# Antibody mutations at the interface with Prp

The target is the ribosomal processing cysteine protease Prp from Bacillota.

Target sequence: MVKVKVERSHKEIVTIKIFDHAGYADAGQDLVCAGVSSISVGMMNALDLLVPETCIFQLKEAYVEIKTKQSNEKTLLLLEGMLVQLKTLQESYSSYITINDQEV

Starting antibody Fv, numbered sequentially along each chain: VH: QVQLQQSGPRLVRPSQTLSLTCAISGDSVTNSKVEWNWIRQSPSRGLEWLGYTFYYEEWYNDYAVSVKSRITVNPDTSRNQFTLQLNSVTPEDTALYYCARVDEYNAFDYWGQGTLVTVSS VL: QSALTQPASVSGSPGQSITISCTGTSSGMVLPSAVSWYQQHPDKAPKVLLYYVSDRFSGVSSRFSGSKSGNTASLTISGLQAEDQADYHCSSLSFILGFVFGGGTKLTVL

Folding the sequences together gives this model.
């Protein structure tokens, strides 16, 4: 099961972590993992191109972390957009994706 | 004062398995803010990242494509160390091997002393 | 499969400034904001100088500075000293390759 952990401070996203495996199908044919990876990689690239130096990224096998360094209105909008995309995918694969969104 | 101490054989024959150990002091192999990496260095290829082990609620690993079919990096929580195993070595695996920690800003901030491994018959 | 390109060597005289470049591929396969820089003296392990393009690691002289323009990161050493003679490596993340290192740059202080 893919686990998404969102941490907020004063209602603003400060960290998005995405980790573990979906278990939908075998590696290379797992549509849930492919969907999550497409959202994650695409959004990391968008953050780096459109709002550079506002986030710190970790990209590991089955583990992605995006943490704000210098947040602004555009960065937060992109991060909320990323979360909307993950929730949209979760609606179709609710047994394979969990999202935990909490104030820290 | 994190310190990384390497150990392992310096000579390995072709087709055998290269095994190295990195002992950690001043930190824990289960520290979820960092990852534990192996890197090697040779005159022809420079520094080359090999792979890591990383703990966050469970263990994660990733490996360089060039060695992915032959490499394993394993933690040992009871001894607070991690290991490199590289199978089916050839003379092209001759290099100076380092273990290193990577912090949450993706920097290799602490390095072992290095182990020169020679692969020859 | 080096995704980061560095010049093989650079040289400078004491007191001058020099700059070492580290250029990623134009394909967007490397995160330029994740660049770190390492100094390596002969027979020693690399030592981190800068991370996240321009942030100095604790105890690193302010003579070392970093910048980025597009997919090229730069390390600048001002007030060059004899002890700066070393190899310099850049590193970053690749979406596909994991951590990557540049080929390294040998700095000679003349």
């Amino acid at each position: 099961m893919v686990k998404v952990k969102v941490e907020r401070s004063h209602k603003e996203i400060v960290t998005i972590k995405i980790f573990d495996h979906a278990g939908y199908a075998d590696a290379g044919q797992d549509l849930v993992c492919a969907g999550v990876s497409s959202i994650s990689v695409g959004m990391m690239n968008a953050l780096d191109l459109l709002v550079p130096e506002t986030c710190i990224f970790q990209l590991k096998e089955a583990y992605v972390e995006i943490k704000t360094k210098q947040s602004n209105e555009k960065t937060l909008l992109l991060l909320e957009g990323m979360l909307v995309q993950l929730k949209t995918l979760q609606e179709s694969y609710s047994s394979y994706i969990t999202i935990n969104d909490q104030e820290v | 004062q994190v310190q990384l101490q390497q150990s392992g054989p310096r000579l390995v024959r072709p087709s055998q398995t290269l095994s190295l150990t990195c002992a950690i002091s001043g930190d824990s192999v289960t520290n979820s803010k960092v990852e534990w990496n192996w890197i090697r260095q040779s005159p022809s290829r420079g520094l080359e990242w090999l792979g890591y082990t990383f703990y966050y609620e469970e263990w994660y690993n990733d490996y360089a494509v060039s060695v992915k079919s032959r490499i394993t990096v394993n933690p040992d929580t009871s001894r607070n160390q991690f290991t490199l195993q590289l199978n089916s070595v050839t003379p092209e695996d001759t290099a100076l091997y380092y273990c290193a920690r990577v912090d949450e800003y993706n920097a290799f901030d602490y390095w072992g002393q290095g182990t020169l491994v020679t692969v020859s018959s | 499969q080096s995704a980061l390109t560095q010049p093989a060597s650079v040289s400078g005289s004491p007191g001058q400034s020099i700059t070492i470049s580290c250029t990623g591929t134009s394909s967007g396969m490397v995160l330029p904001s994740a660049v770190s820089w390492y100094q390596q003296h002969p027979d020693k392990a690399p030592k981190v100088l800068l991370y996240y393009v321009s942030d100095r690691f604790s105890g690193v002289s302010s003579r070392f500075s970093g910048s980025k323009s597009g997919n090229t990161a730069s390390l600048t050493i001002s007030g060059l000293q004899a002890e700066d003679q070393a190899d310099y490596h850049c590193s970053s993340l690749s979406f596909i390759l994991g951590f990557v290192f540049g080929g390294g740059t040998k700095l000679t202080v003349l």

Every structure and binding outcome described here comes from computational prediction, not measurement.

## The heavy chain's third and second loops

Heavy Asn106 hydrogen-bonds to the backbone of target Phe57. Is binding preserved in the heavy Asn106→Trp candidate?

No, predicted binding is greatly reduced. No reliable bound arrangement emerges, so the new contacts are unknown. Tryptophan may be too bulky for a spot so close to the target's backbone.

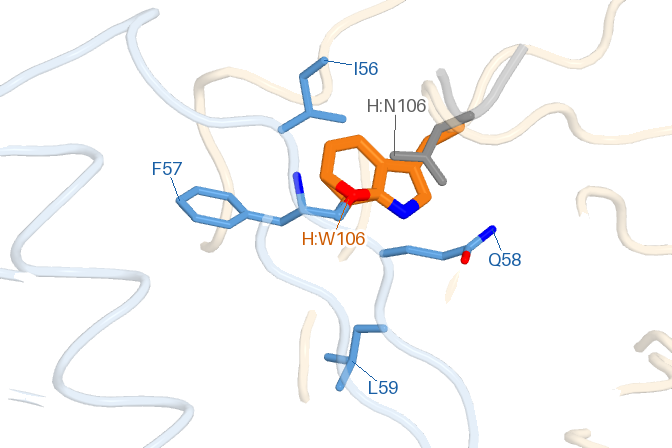
Heavy Asn106→Trp, with the old side chain gray, the new one orange, and target Ile56, Phe57, Gln58 and Leu59 blue. Only one of the repeated predictions is pictured each time, with dashes for its possible hydrogen bonds; the text goes by what most predictions agree on, which may be fewer bonds.

Heavy Tyr60 rests against target Phe19, Ala62 and Tyr63 and hydrogen-bonds to the backbone of target Asp20. Would you expect heavy Tyr60→Arg to loosen the antibody's hold?

No, the modelled hold tightens, and this candidate becomes the incumbent, the design on which further mutations are made. Arginine forms a salt bridge with target Asp20 and a hydrogen bond to the backbone of target Ala62. Its positive charge probably suits an aspartate that also has heavy Glu57 and Glu58 nearby.

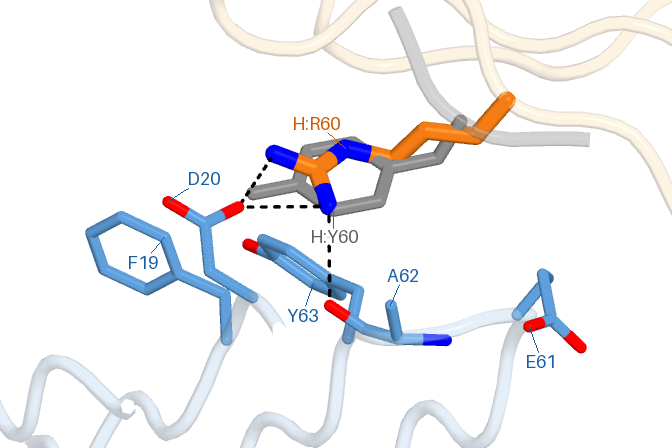
Heavy Tyr60→Arg beside target Phe19, Asp20, Ala62 and Tyr63.

## Around target Phe57

Light Leu31 lies against target Asp48 and Phe57. Which direction does affinity move with light Leu31→Asn?

Downward, in the prediction. Asparagine only grazes target Asp48, and light Ser33 loses its backbone hydrogen bond to that residue. A small polar group seems a poor substitute for leucine's hydrophobic surface.

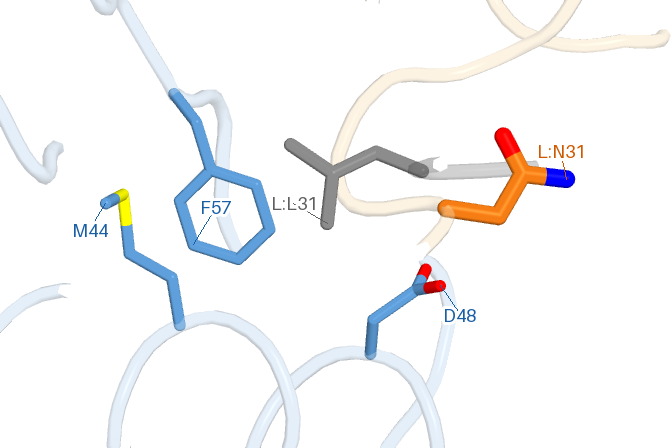
Light Leu31→Asn beside target Met44, Asp48 and Phe57.

Heavy Asn106 still bonds to the backbone of target Phe57 in the incumbent. What happens to binding with heavy Asn106→Tyr?

It is predicted to fall sharply. Tyrosine contacts target Gln58 and bonds to the backbone of target Leu59, but the Phe57 bond is gone. Together with the tryptophan result, this suggests that the site prefers a compact polar side chain.

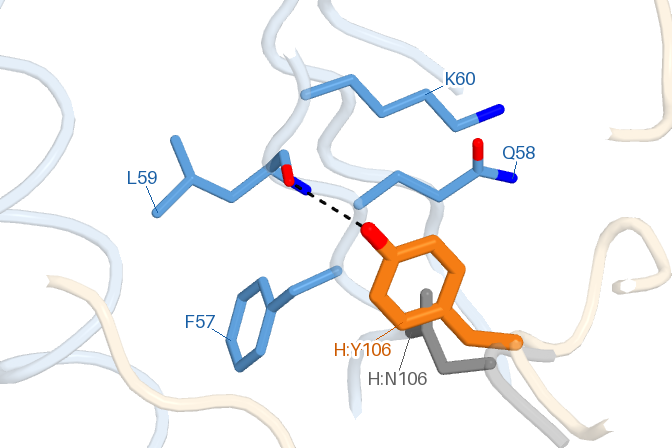
Heavy Asn106→Tyr beside target Phe57, Gln58, Leu59 and Lys60.

## Aromatic residues in the second loops

Heavy Tyr56 touches target Phe19 and Tyr63. Light Tyr52 lies against target Cys55, Ile56 and Lys69, hydrogen-bonding to the backbone of the first two. Does heavy Tyr56→Glu/light Tyr52→Phe make a better or a worse binder?

A much worse one, as modelled. Glutamate keeps contact with target Tyr63 but loses Phe19, while phenylalanine keeps its packing, adds target Glu53 and gives up the hydrogen bonds. This candidate alone cannot show which loss matters.

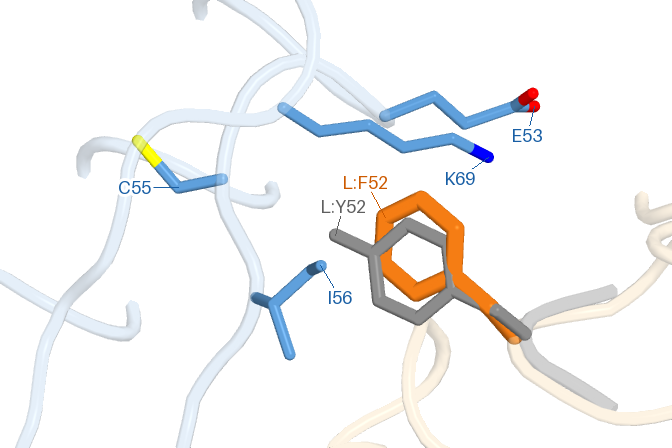
Light Tyr52→Phe beside target Glu53, Cys55, Ile56 and Lys69.

Heavy Phe54 sits against target Lys60 and Tyr63. Is binding preserved with heavy Phe54→Lys?

No, computed binding drops steeply. Lysine gains a hydrogen bond to target Gln58 but loses both of the ring's contacts, and heavy Tyr52 no longer bonds to the backbone of target Glu61. Lost packing is a likely cause, perhaps compounded by a positive charge near target Lys60.

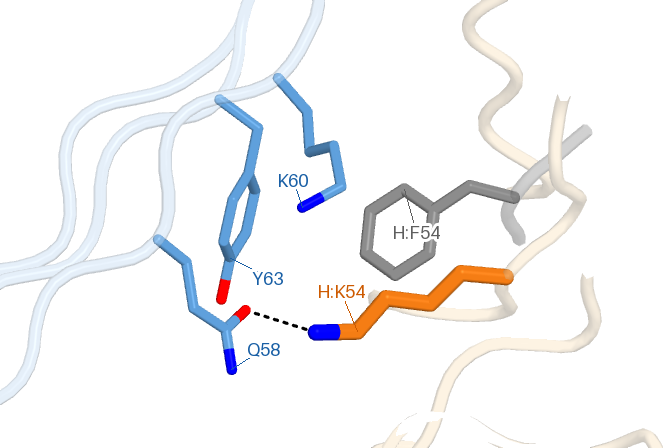
Heavy Phe54→Lys beside target Gln58, Lys60 and Tyr63.

While heavy Phe54 meets target Lys60 and Tyr63, heavy Tyr105 in the third loop leans on target Ile56. Would you expect heavy Phe54→Gln/Tyr105→Trp to loosen the hold?

Yes, the predicted hold loosens greatly. The complex is too uncertain for its contacts to be read. Removing the ring at heavy 54 may contribute, but the two mutations cannot be separated.

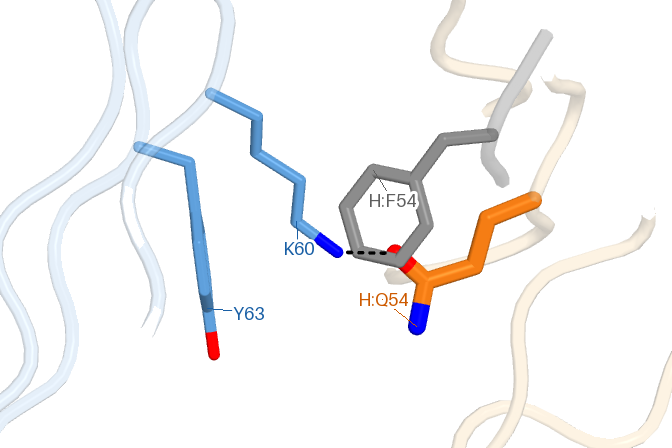
Heavy Phe54→Gln beside target Lys60 and Tyr63.

Light Tyr52 offers both ring packing and hydrogen bonds to the backbone of target Cys55 and Ile56. Which way does affinity move with light Tyr52→Phe alone?

Predicted affinity stays about where it was, and the incumbent is retained. The new ring lies against target Glu53, Cys55, Ile56 and Lys69, so the hydroxyl appears dispensable. That points to heavy Tyr56→Glu as the main cost in the earlier pair.

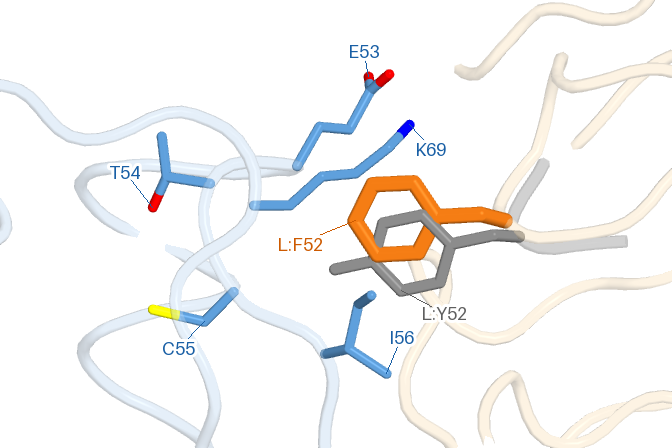
Light Tyr52→Phe among target Glu53, Thr54, Cys55, Ile56 and Lys69.

Heavy Asn61 only brushes target Glu61, whereas heavy Phe54 presses on target Lys60 and Tyr63. What happens to binding with heavy Phe54→Ser/Asn61→Tyr?

It is expected to go down. Serine hardly reaches target Lys60, and tyrosine stays marginal at target Glu61. The salt bridge from heavy Glu104 to target Lys67 also disappears. The result fits a need for the ring at heavy 54, though neither mutation is isolated.

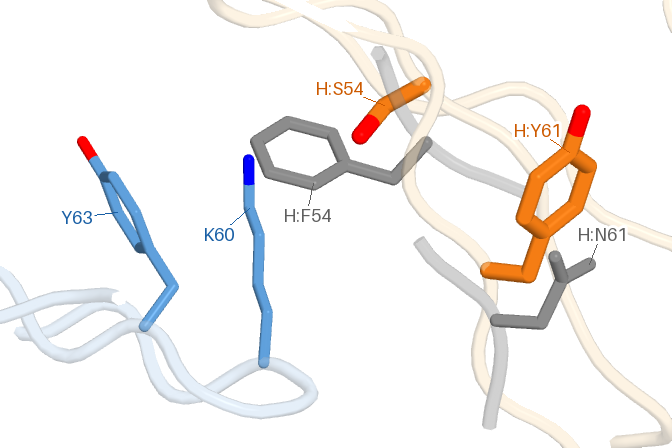
Heavy Phe54→Ser/Asn61→Tyr with target Lys60 and Tyr63.

## The light chain's first and third loops

Light Gly28 makes only glancing contact with target Asn45. Does light Gly28→Ser give a better or a worse binder?

Neither: predicted binding is comparable, and glycine stays. Serine has no lasting target contact. Target Asn45 gains a hydrogen bond from the backbone of light Val30 but loses its contact with light Phe95, changes that may offset each other.

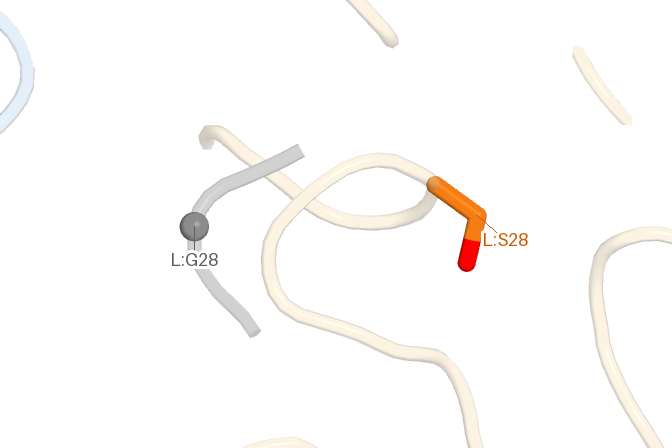
Light Gly28→Ser, with the old binder overlaid on the new pose and no target residue close enough to draw.

Light Phe99 has no persistent contact with the target. Is binding preserved with light Phe99→Tyr?

Preserved and improved, by prediction, so this candidate becomes the incumbent. Tyrosine makes no persistent target contact either. Light Tyr52 now meets target Glu53 and light Leu93 meets target Leu59, but both contacts also occur in candidates that bring no gain, so the improvement remains unexplained.

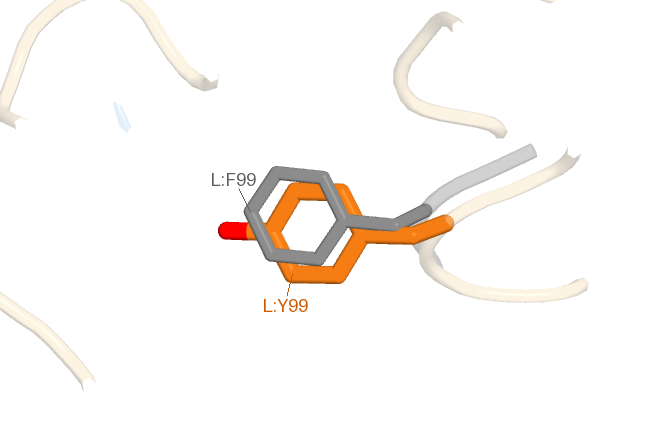
Light Phe99→Tyr, with no target residue near enough to show.

Light Leu31 still rests on target Asp48 and Phe57. Would you expect light Leu31→Phe to loosen the hold?

No, the computed hold is essentially unchanged, and leucine is kept. Phenylalanine touches target Met44 and Asp48, exchanging one hydrophobic partner for another. Given the asparagine result, nonpolar bulk seems to matter more here than exact shape.

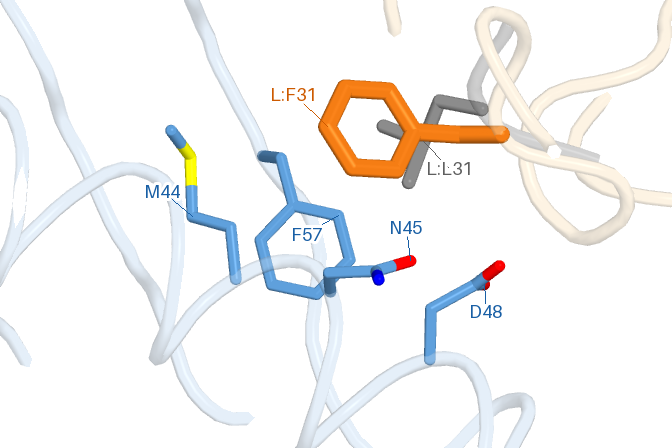
Light Leu31→Phe beside target Met44, Asn45, Asp48 and Phe57.

Light Ile96 does not consistently touch the target. Which direction does affinity move with light Ile96→Thr?

Nowhere much, in the model, and the incumbent stands. Threonine also lacks a regular target partner, which probably explains the tolerance.

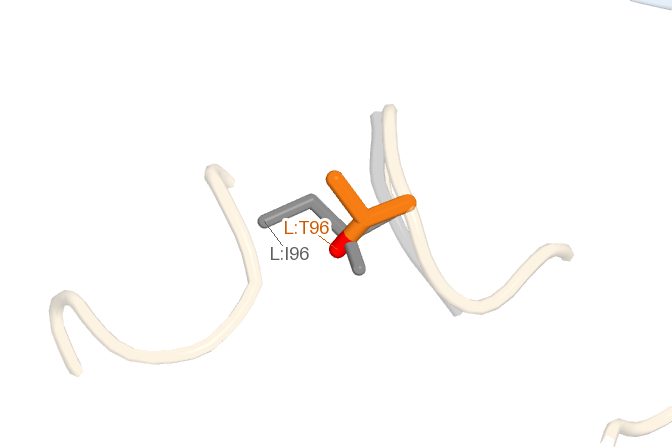
Light Ile96→Thr, with no target residue within drawing range.

## Around target Asp20 and Lys60

Heavy Arg60 pairs with target Asp20 and bonds to the backbone of target Ala62. What happens to binding when heavy Arg60→Tyr restores the starting residue?

It is predicted to drop a long way. Tyrosine lies against target Asp20 and Ala62 and bonds to the Asp20 backbone, but cannot form the salt bridge. Swaps in both directions thus suggest that the charge pairing matters.

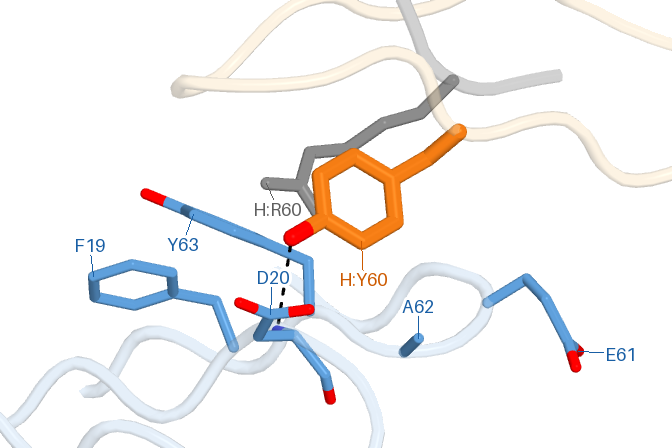
Heavy Arg60→Tyr beside target Phe19, Asp20, Ala62 and Tyr63.

Heavy Glu35 lies against target Lys60 in a salt bridge, and light Pro32 just skims target Asp48. Does heavy Glu35→Ser/light Pro32→Met make a better or a worse binder?

A better one, as predicted, and both mutations enter the incumbent. Serine scarcely touches target Lys60, which now hydrogen-bonds to light Tyr99. The backbones of light Met32 and Ser33 bond to target Asp48, and light Phe95 regains contact with target Asn45. Replacing proline frees a backbone NH, and light Tyr99 may compensate for the lost salt bridge, but neither mutation can be credited alone.

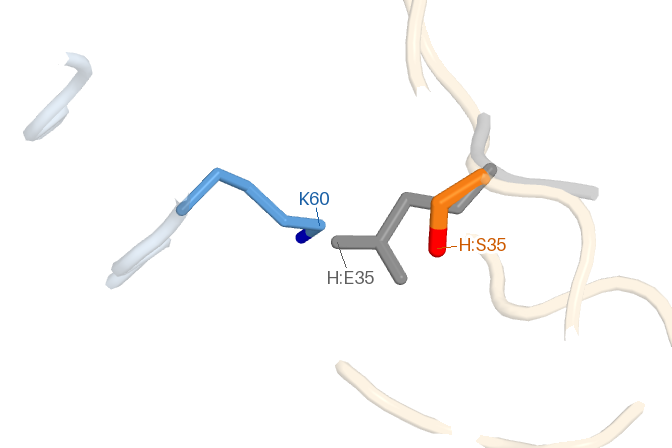
Heavy Glu35→Ser beside target Lys60.

## The whole interface

The best design carries heavy Glu35→Ser/Tyr60→Arg and light Pro32→Met/Phe99→Tyr. Its interface is confidently modelled, and it is predicted to bind far better than the start.

Final sequence: VH: QVQLQQSGPRLVRPSQTLSLTCAISGDSVTNSKVSWNWIRQSPSRGLEWLGYTFYYEEWRNDYAVSVKSRITVNPDTSRNQFTLQLNSVTPEDTALYYCARVDEYNAFDYWGQGTLVTVSS VL: QSALTQPASVSGSPGQSITISCTGTSSGMVLMSAVSWYQQHPDKAPKVLLYYVSDRFSGVSSRFSGSKSGNTASLTISGLQAEDQADYHCSSLSFILGYVFGGGTKLTVL

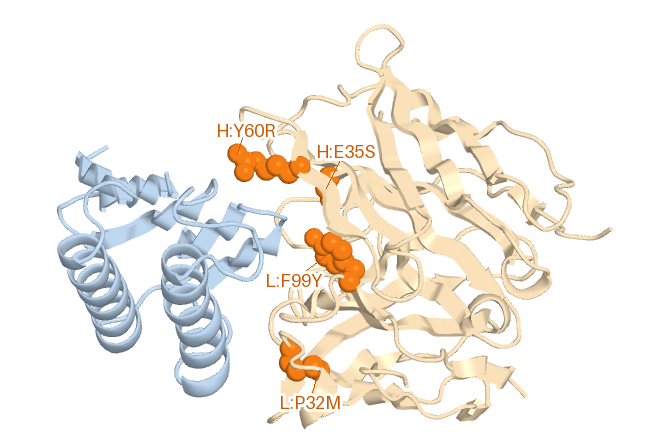
The final complex, with the target pale blue, the binder pale orange and side chains that differ from the start as orange spheres.

The predictions favor arginine at heavy 60 facing target Asp20, and compact asparagine at heavy 106 against the backbone of target Phe57. They favor aromatic rings at heavy 54 and 56 over target Phe19, Lys60 and Tyr63, and a hydrophobic side chain at light 31. Tyrosine is preferred at light 99, as is heavy Ser35 paired with light Met32, while either tyrosine or phenylalanine serves at light 52.

They disfavor large rings at heavy 106, polar or charged replacements for the rings at heavy 54 and 56, a small polar residue at light 31, and giving up the positive charge beside target Asp20.